# Substitutions in an antibody Fv against a HicA family toxin

The target is a HicA family addiction module toxin from Lactobacillaceae, possibly one domain of the full protein.

Target sequence: MVEYNFKKLSKMAKTKGFEVVRIKGSHHQFLNKTTRELVTIPNHGNNPIAKGTAQKIIKALGYK

Starting Fv, numbered sequentially along each chain: VH: QITLKESGPTLVKPTQTLTLTCTFSGFSATTDVFFISWIRQPPGKALEWLASIFWDDDKVNNPSLKSRLTVTKDTSKNQVVLTMTNMDPVDTATYYCARTDFEIFGQGGLDVWGQGTLVTVSS VL: DIQMTQSPSSLSTSVGDRVTITCRASQGIRKNLAWYQQKPGKAPKLLIYAASKLASGVASRFSGSGSGTDFTFTISSLQPEDVATYFCQQLFSSSDTFGQGTKLEIK

Here is the predicted structure of the unmutated complex.
Amino acid sequence: MVEYNFKKLSKMAKTKGFEVVRIKGSHHQFLNKTTRELVTIPNHGNNPIAKGTAQKIIKALGYK
Amino acid sequence: QITLKESGPTLVKPTQTLTLTCTFSGFSATTDVFFISWIRQPPGKALEWLASIFWDDDKVNNPSLKSRLTVTKDTSKNQVVLTMTNMDPVDTATYYCARTDFEIFGQGGLDVWGQGTLVTVSS
Amino acid sequence: DIQMTQSPSSLSTSVGDRVTITCRASQGIRKNLAWYQQKPGKAPKLLIYAASKLASGVASRFSGSGSGTDFTFTISSLQPEDVATYFCQQLFSSSDTFGQGTKLEIK
Repeated sequence: MVEYNFKKLSKMAKTKGFEVVRIKGSHHQFLNKTTRELVTIPNHGNNPIAKGTAQKIIKALGYK
Repeated sequence: QITLKESGPTLVKPTQTLTLTCTFSGFSATTDVFFISWIRQPPGKALEWLASIFWDDDKVNNPSLKSRLTVTKDTSKNQVVLTMTNMDPVDTATYYCARTDFEIFGQGGLDVWGQGTLVTVSS
Repeated sequence: DIQMTQSPSSLSTSVGDRVTITCRASQGIRKNLAWYQQKPGKAPKLLIYAASKLASGVASRFSGSGSGTDFTFTISSLQPEDVATYFCQQLFSSSDTFGQGTKLEIK
């Protein structure tokens, strides 16, 4: 089973053209300026992000 | 309450340069993540996107009008300025500025619009 | 560029009727589509974003659906104040493209 943390999801976001544009608490906001899509990724350090949340983020980044 | 208002001339002669100002309020030009778009609508016709400027001054111009358009932002005045060169009667339209706020998952639409200003290009 | 084809171009129907308007994109745009209402002499008003999400303060009789290339906008029960022109907008590429509009009238 693949676990996703902030570092892994951030790398996936950058691969799809997203960059961090604002941080609100633990929530990092990633924007793709071409598509003007905003995806928020929680930063829990090295701790895994809940599976359901990670899957929603992966889909929002355009992997599915 | 968030507001946008377009200002500038309502009558322009062919070949002249149009300068329109969008004055905004109710959100922070320095801390908020947003973009402002300029959109025009010829009488009885569809909306046409002209240009957008992001909070950090990144810009995108409509490729079909790119050489004619300049968009800038003056954060201290809460203003976005559109300049369009070499005006022609076909450019007669209502010009709008509109905003998108990036606070939601996925892309939101243009959620706040100015009232628009009719610019007539005529001899 | 992504072309947006909106249908029908005009529609005349009765109060209480269900209204359906469609937009078709020339290529996939996921759910990056918005719907606007524009009354004569007024600026457009955002009704639906992300294909199906209702904008703040918008009546629940308005709805949207679709993804990819085919999108539908619905008014479940037409009210007199809904007389307007309706536009879709793709928001997937950096060059925003609007549909040509659907003029909605009451018989």

All structures and effects described here are computed predictions rather than measurements, so real binding may differ.

## Heavy-chain E103Q

What happens when Glu103 in CDR-H3 loses its charge?

Result: Predicted affinity is essentially unchanged, and the starting design remains the parent. Glu103 only grazes target Arg22, whereas glutamine packs against it, with no apparent net benefit.

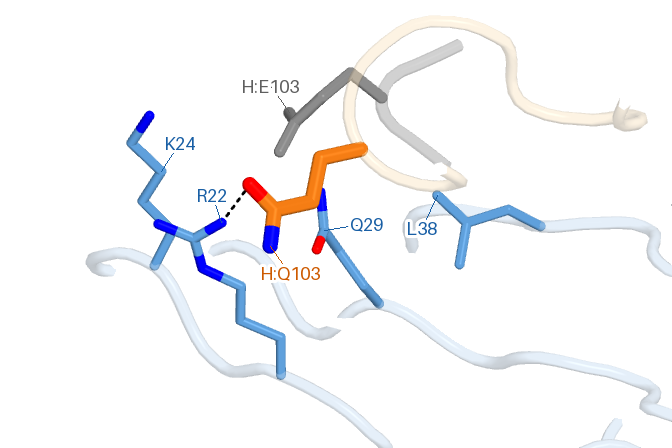
Heavy-chain E103Q, with the old side chain in gray, the new one in orange, and target Arg22, Lys24, Gln29 and Leu38 in blue. Dashes in these pictures mark polar contacts in a single prediction; the text goes by what most predictions agree on, which may be fewer bonds.

## Heavy-chain G106N

How does CDR-H3 respond to a side chain at position 106?

Result: Computed binding goes up, and this mutant becomes the parent. Glycine makes only faint contact with target Glu37 and Leu38. Asparagine packs against Leu38 and hydrogen-bonds to its backbone, which seems to outweigh the loss of packing between heavy-chain Phe102 and the same leucine.

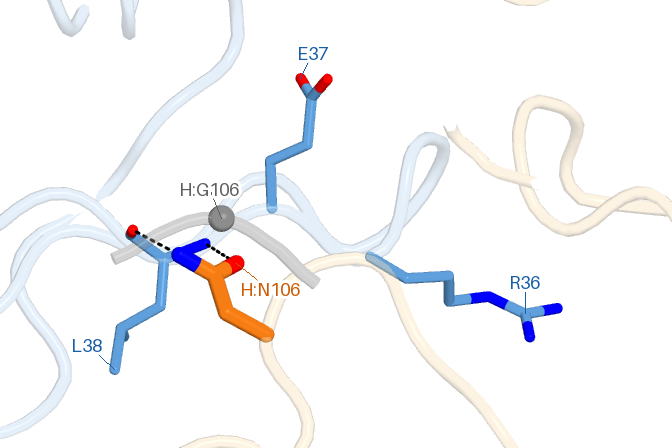
Heavy-chain G106N with target Arg36, Glu37 and Leu38.

## Heavy-chain D56P

What does proline do in place of Asp56 in CDR-H2?

Result: The substitution is predicted to impair binding, so Asp56 stays. The aspartate forms a salt bridge with target Lys33, while the mutant cannot be placed reliably on the target. Proline removes the charge and restricts the backbone, and either could be responsible.

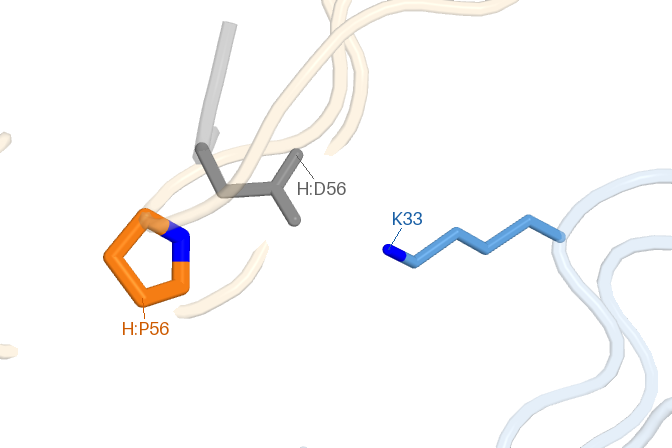
Heavy-chain D56P with target Lys33.

## Light-chain F92Y

Does adding a hydroxyl to Phe92 in CDR-L3 matter?

Result: Computed binding holds about level, and the parent keeps phenylalanine. Both rings rest against target Thr35. Elsewhere, light-chain Arg30 gains hydrogen bonds to the backbone of target Lys59 and Ala60, without any evident advantage.

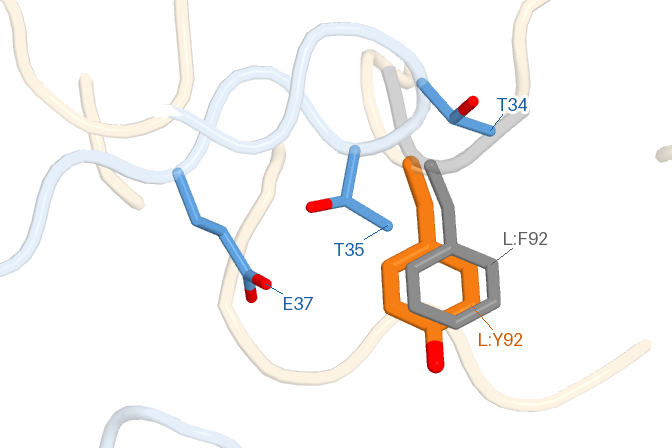
Light-chain F92Y with target Thr34, Thr35 and Glu37.

## Light-chain R30H

How does histidine compare with Arg30 in CDR-L1?

Result: Predicted affinity decreases sharply, and arginine is retained. The parent has a salt bridge from Arg30 to target Glu37, but the mutant's position on the target is uncertain. Histidine is shorter and mostly uncharged at neutral pH, so it probably cannot sustain that pairing.

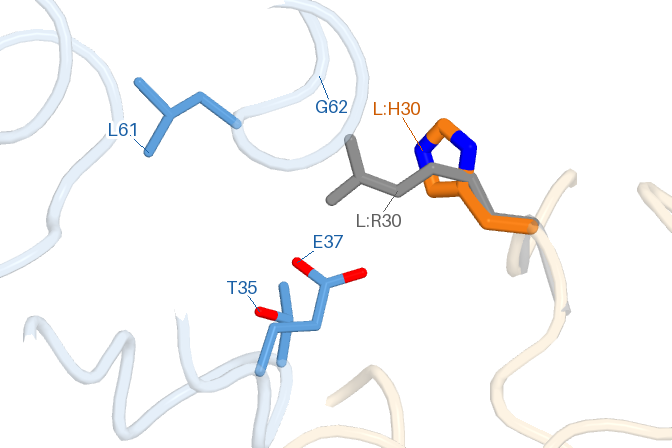
Light-chain R30H, laid onto the parent's pose, with target Thr35, Glu37, Leu61 and Gly62.

## Heavy-chain G108I

What follows when Gly108 in CDR-H3 becomes isoleucine?

Result: Computed binding goes down, so glycine stays. Neither residue does more than brush target Arg36. Nearby, heavy-chain Asn106 loses its hydrogen bond and packing with target Leu38, and heavy-chain Phe102 shifts from Arg36 to Leu38. The added bulk appears to rearrange the loop, and a backbone hydrogen bond gained between light-chain Ser94 and target Thr34 does not compensate.

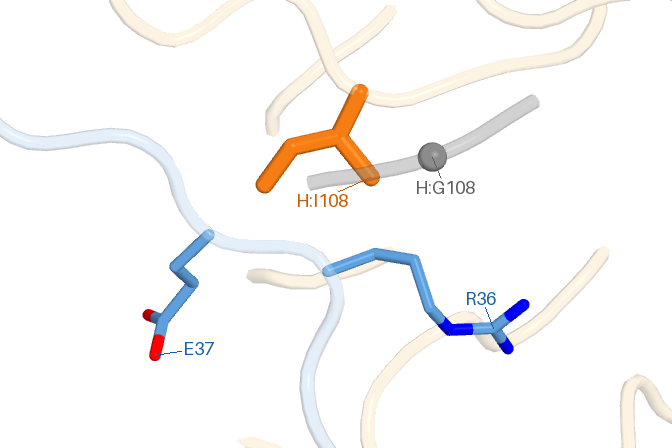
Heavy-chain G108I with target Arg36 and Glu37.

## Light-chain F92R

What if a positive charge replaces the ring of Phe92?

Result: Predicted affinity decreases, and the parent stands. Arginine keeps the packing against target Thr35 and adds a salt bridge to Glu37. However, hydrogen bonds to the target backbone disappear, from heavy-chain Gln107 to Arg36 and from light-chain Asn32 to Thr35. These losses may outweigh both the new bridge and the packing that heavy-chain Phe102 regains on target Leu38.

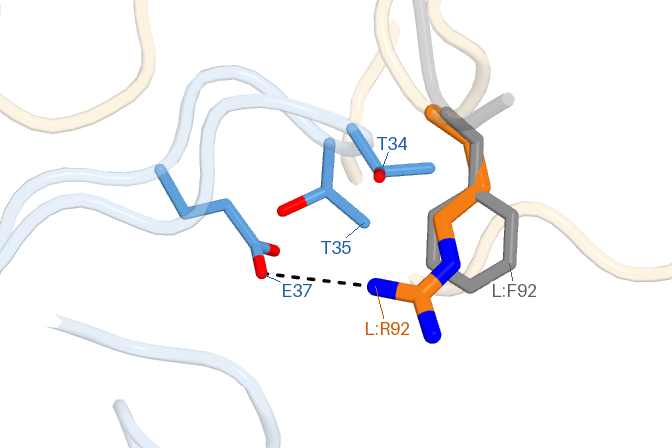
Light-chain F92R with target Thr34, Thr35 and Glu37.

## Heavy-chain N106I

How does a hydrophobic residue of similar size fare in place of Asn106?

Result: Isoleucine is predicted to impair binding severely and is not kept. No dependable bound arrangement emerges for this mutant. Its side chain cannot reproduce asparagine's hydrogen bond to the backbone of target Leu38, and its branching may also strain the loop.

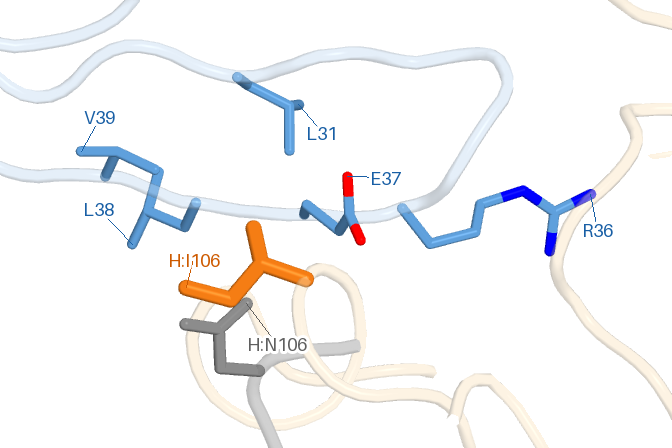
Heavy-chain N106I, laid onto the parent's pose, with target Leu31, Arg36, Glu37, Leu38 and Val39.

## Heavy-chain F35W

What does a larger ring do at Phe35 in CDR-H1?

Result: There is little change in predicted affinity, and the substitution is not adopted. Tryptophan lies against target Arg36 as phenylalanine does, so extra aromatic surface seems to add nothing.

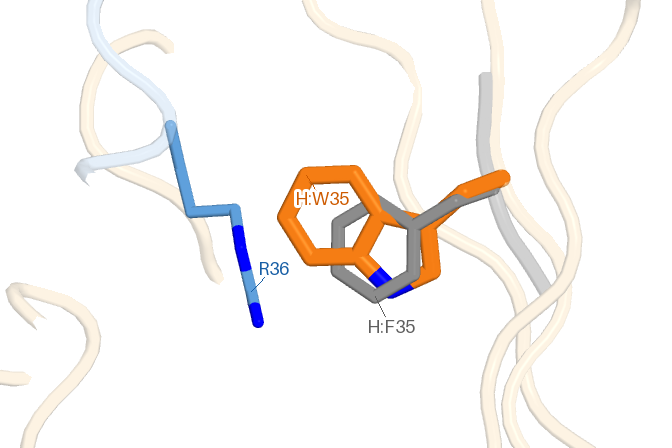
Heavy-chain F35W with target Arg36.

## Heavy-chain V33L

What is the effect of lengthening Val33 in CDR-H1 to leucine?

Result: Predicted affinity increases, and V33L joins G106N in the parent. Both residues pack against Val21 and Arg22 on a target strand, so the contacts alone do not explain the gain. Leucine may fit more snugly against the valine and the nonpolar stem of the arginine.

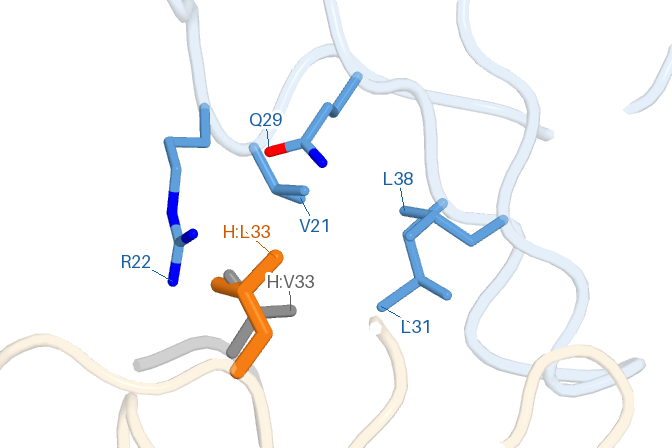
Heavy-chain V33L with target Val21, Arg22, Gln29, Leu31 and Leu38.

## Heavy-chain T100I

Does it matter if Thr100 in CDR-H3 becomes isoleucine?

Result: Computed binding goes down, leaving the parent as it is. Threonine has no persistent contact with the target, and isoleucine only skims target Arg36. The cost looks indirect, because heavy-chain Glu103, in the same loop, loses its salt bridge to target Lys24 and its hydrogen bond to Gln29.

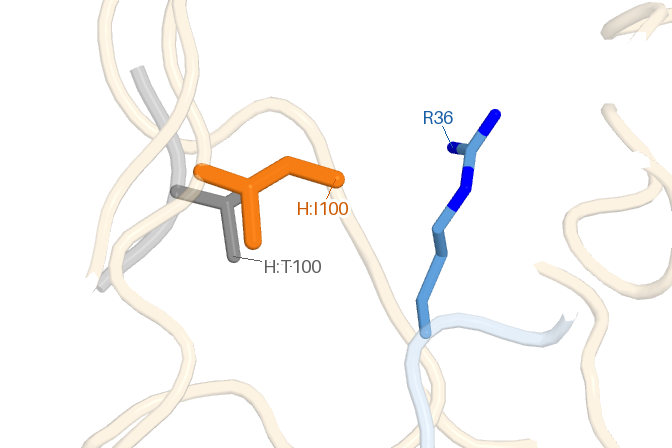
Heavy-chain T100I with target Arg36.

## Light-chain L91R

How does arginine behave in place of Leu91 in CDR-L3?

Result: Predicted affinity decreases steeply, so leucine remains. Leu91 lightly touches target Thr34, Thr35 and Arg36. The substitution puts a positive charge close to Arg36, making repulsion the likely cause. Heavy-chain Glu103 also loses its hydrogen bond to target Gln29, and new packing and hydrogen bonding between heavy-chain Gln107 and target Glu37 do not rescue the mutant.

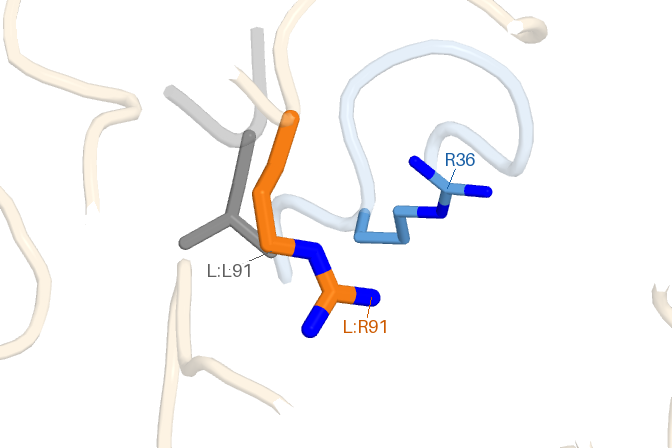
Light-chain L91R with target Arg36.

## Heavy-chain F54L

What comes of exchanging Phe54 in CDR-H2 for leucine?

Result: The exchange is predicted to impair binding and is set aside. Either residue packs against target Lys33, and light-chain Leu91 even gains packing on target Arg36, so the contacts offer no clear explanation. A flat aromatic face may suit the lysine better.

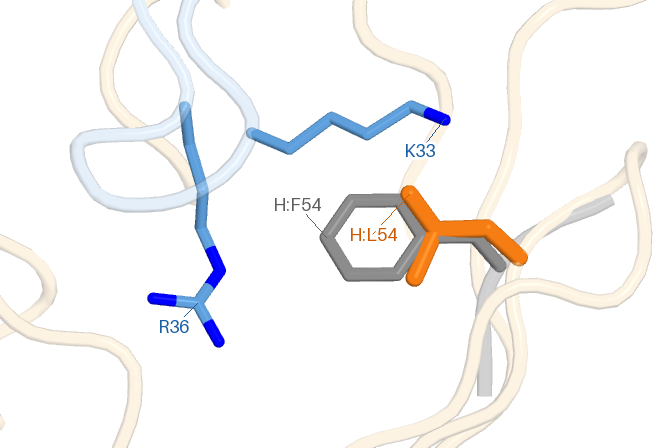
Heavy-chain F54L with target Lys33 and Arg36.

## Heavy-chain L33Q

What happens when Leu33 gives way to polar glutamine?

Result: Computed binding goes down markedly, and the parent keeps leucine. Leu33 sits against target Val21 and Arg22, while the mutant complex is too uncertain to interpret. An amide is plausibly a poor partner for their nonpolar surfaces.

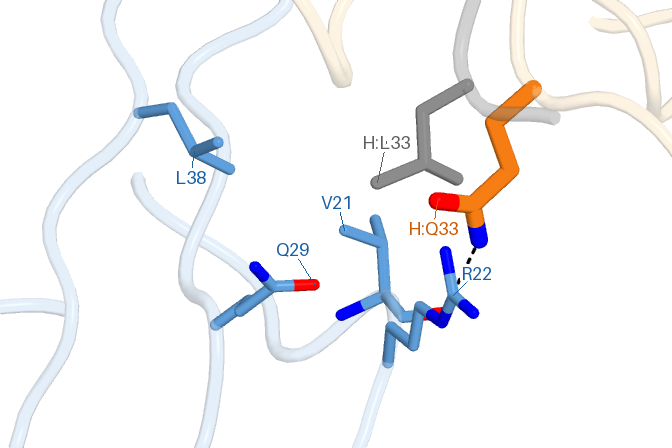
Heavy-chain L33Q with target Val21, Arg22, Gln29 and Leu38.

## Light-chain N32V

How does valine compare with Asn32 in CDR-L1?

Result: Valine is predicted to impair binding greatly, so asparagine stays. Asn32 hydrogen-bonds to the backbone of target Thr35 and to Glu37, against which it also packs. The mutant has no well-defined placement, perhaps because valine's side chain can make neither bond.

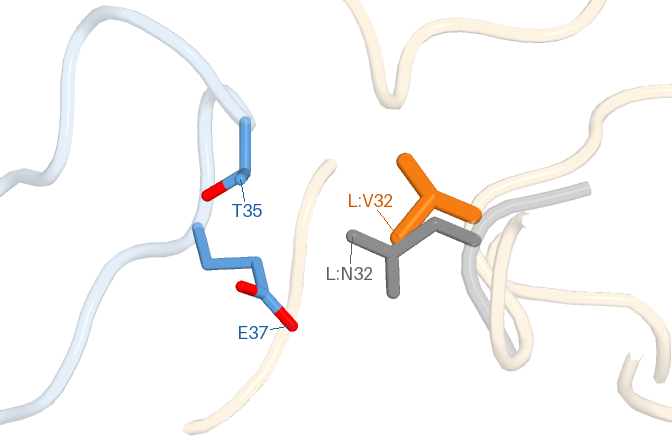
Light-chain N32V with target Thr35 and Glu37.

## Heavy-chain L33D

What does a negative charge do at position 33?

Result: Predicted affinity decreases by a wide margin, and Leu33 is again retained. Leucine packs against target Val21 and Arg22, and although aspartate could in principle pair with the arginine, no trustworthy complex is predicted. Together with L33Q, this suggests that the position needs hydrophobic packing.

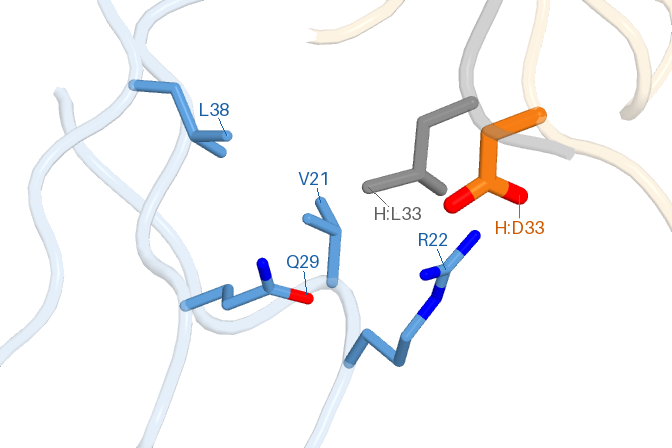
Heavy-chain L33D, laid onto the parent's pose, with target Val21, Arg22, Gln29 and Leu38.

## Heavy-chain F35E

And what does a negative charge do at position 35?

Result: Glutamate is predicted to improve binding, and the parent now carries F35E as well. Where phenylalanine packs against target Arg36, glutamate forms a salt bridge with it, and light-chain Leu91 gains packing on the same arginine. Since tryptophan makes little difference here, complementary charge appears more useful than ring size.

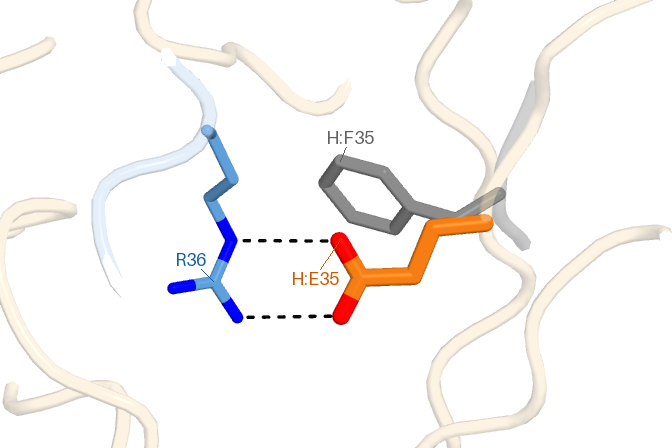
Heavy-chain F35E with target Arg36.

## Heavy-chain N106F

How does an aromatic ring fare in place of Asn106?

Result: Computed binding goes down substantially, and asparagine is kept. Phenylalanine makes only glancing contact with target Arg36 and Leu38, giving up both the packing and the hydrogen bond to the Leu38 backbone. Heavy-chain Glu103 also loses its hydrogen bond to target Gln29. As with isoleucine, hydrophobic bulk seems unable to replace a well-placed amide.

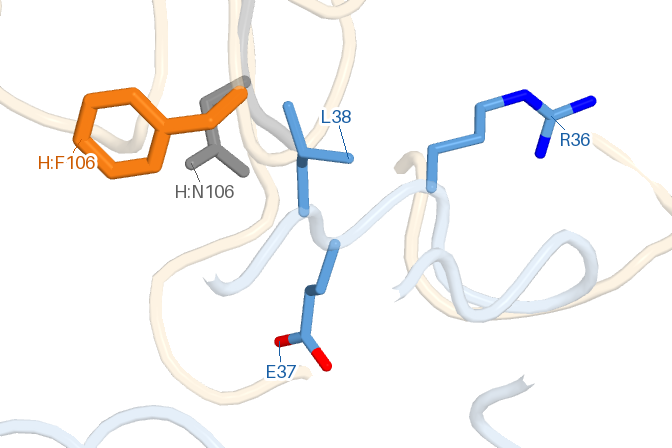
Heavy-chain N106F with target Arg36, Glu37 and Leu38.

## Heavy-chain V33L+F35E+G106N

The best design of the series combines heavy-chain V33L+F35E+G106N with an unchanged light chain. Its predicted affinity is far higher than that of the starting Fv, and its interface is modelled with confidence.

Final Fv: VH: QITLKESGPTLVKPTQTLTLTCTFSGFSATTDLFEISWIRQPPGKALEWLASIFWDDDKVNNPSLKSRLTVTKDTSKNQVVLTMTNMDPVDTATYYCARTDFEIFNQGGLDVWGQGTLVTVSS VL: DIQMTQSPSSLSTSVGDRVTITCRASQGIRKNLAWYQQKPGKAPKLLIYAASKLASGVASRFSGSGSGTDFTFTISSLQPEDVATYFCQQLFSSSDTFGQGTKLEIK

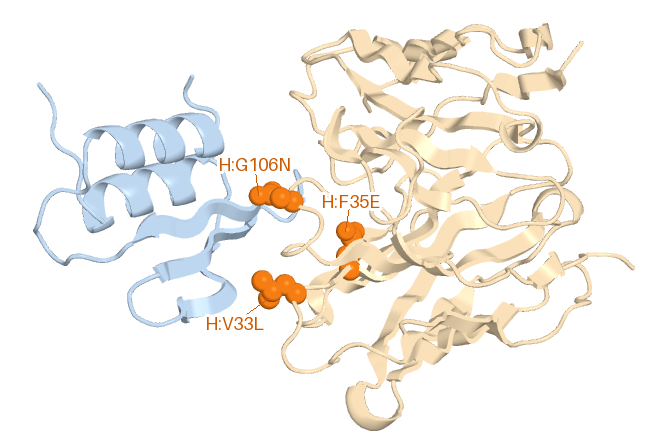
The whole final complex, with the target in pale blue, the Fv in pale orange and the side chains of heavy-chain V33L+F35E+G106N as orange spheres.

## What this target wants from a binder

The predictions favor complementary charges along the target stretch from Lys33 to Leu38. Target Arg36 pairs with heavy-chain Glu35 and light-chain Asp96, while heavy-chain Phe102 and light-chain Leu91 pack against it. Target Lys33 pairs with heavy-chain Asp56 and Asp58, and target Glu37 with light-chain Arg30.

They also favor small amides that reach the target backbone: heavy-chain Asn106 for Leu38, and light-chain Asn32 for Thr35. Every hydrophobic replacement tried at these positions sharply lowers computed binding.

For packing, leucine is the preferred residue among those tried at heavy-chain 33, against target Val21 and Arg22. Aromatic rings are favored at heavy-chain 54 and at light-chain 92, where phenylalanine and tyrosine do about equally well. Heavy-chain Trp55 covers target Val21, Leu31 and Lys33, although no mutant tests it.

The predictions argue against a positive charge at light-chain 91, polar residues at heavy-chain 33, and giving up the salt bridges of light-chain Arg30 or heavy-chain Asp56. They also disfavor added bulk at heavy-chain 100 and 108, which scarcely meet the target but appear to help the rest of CDR-H3 hold its contacts.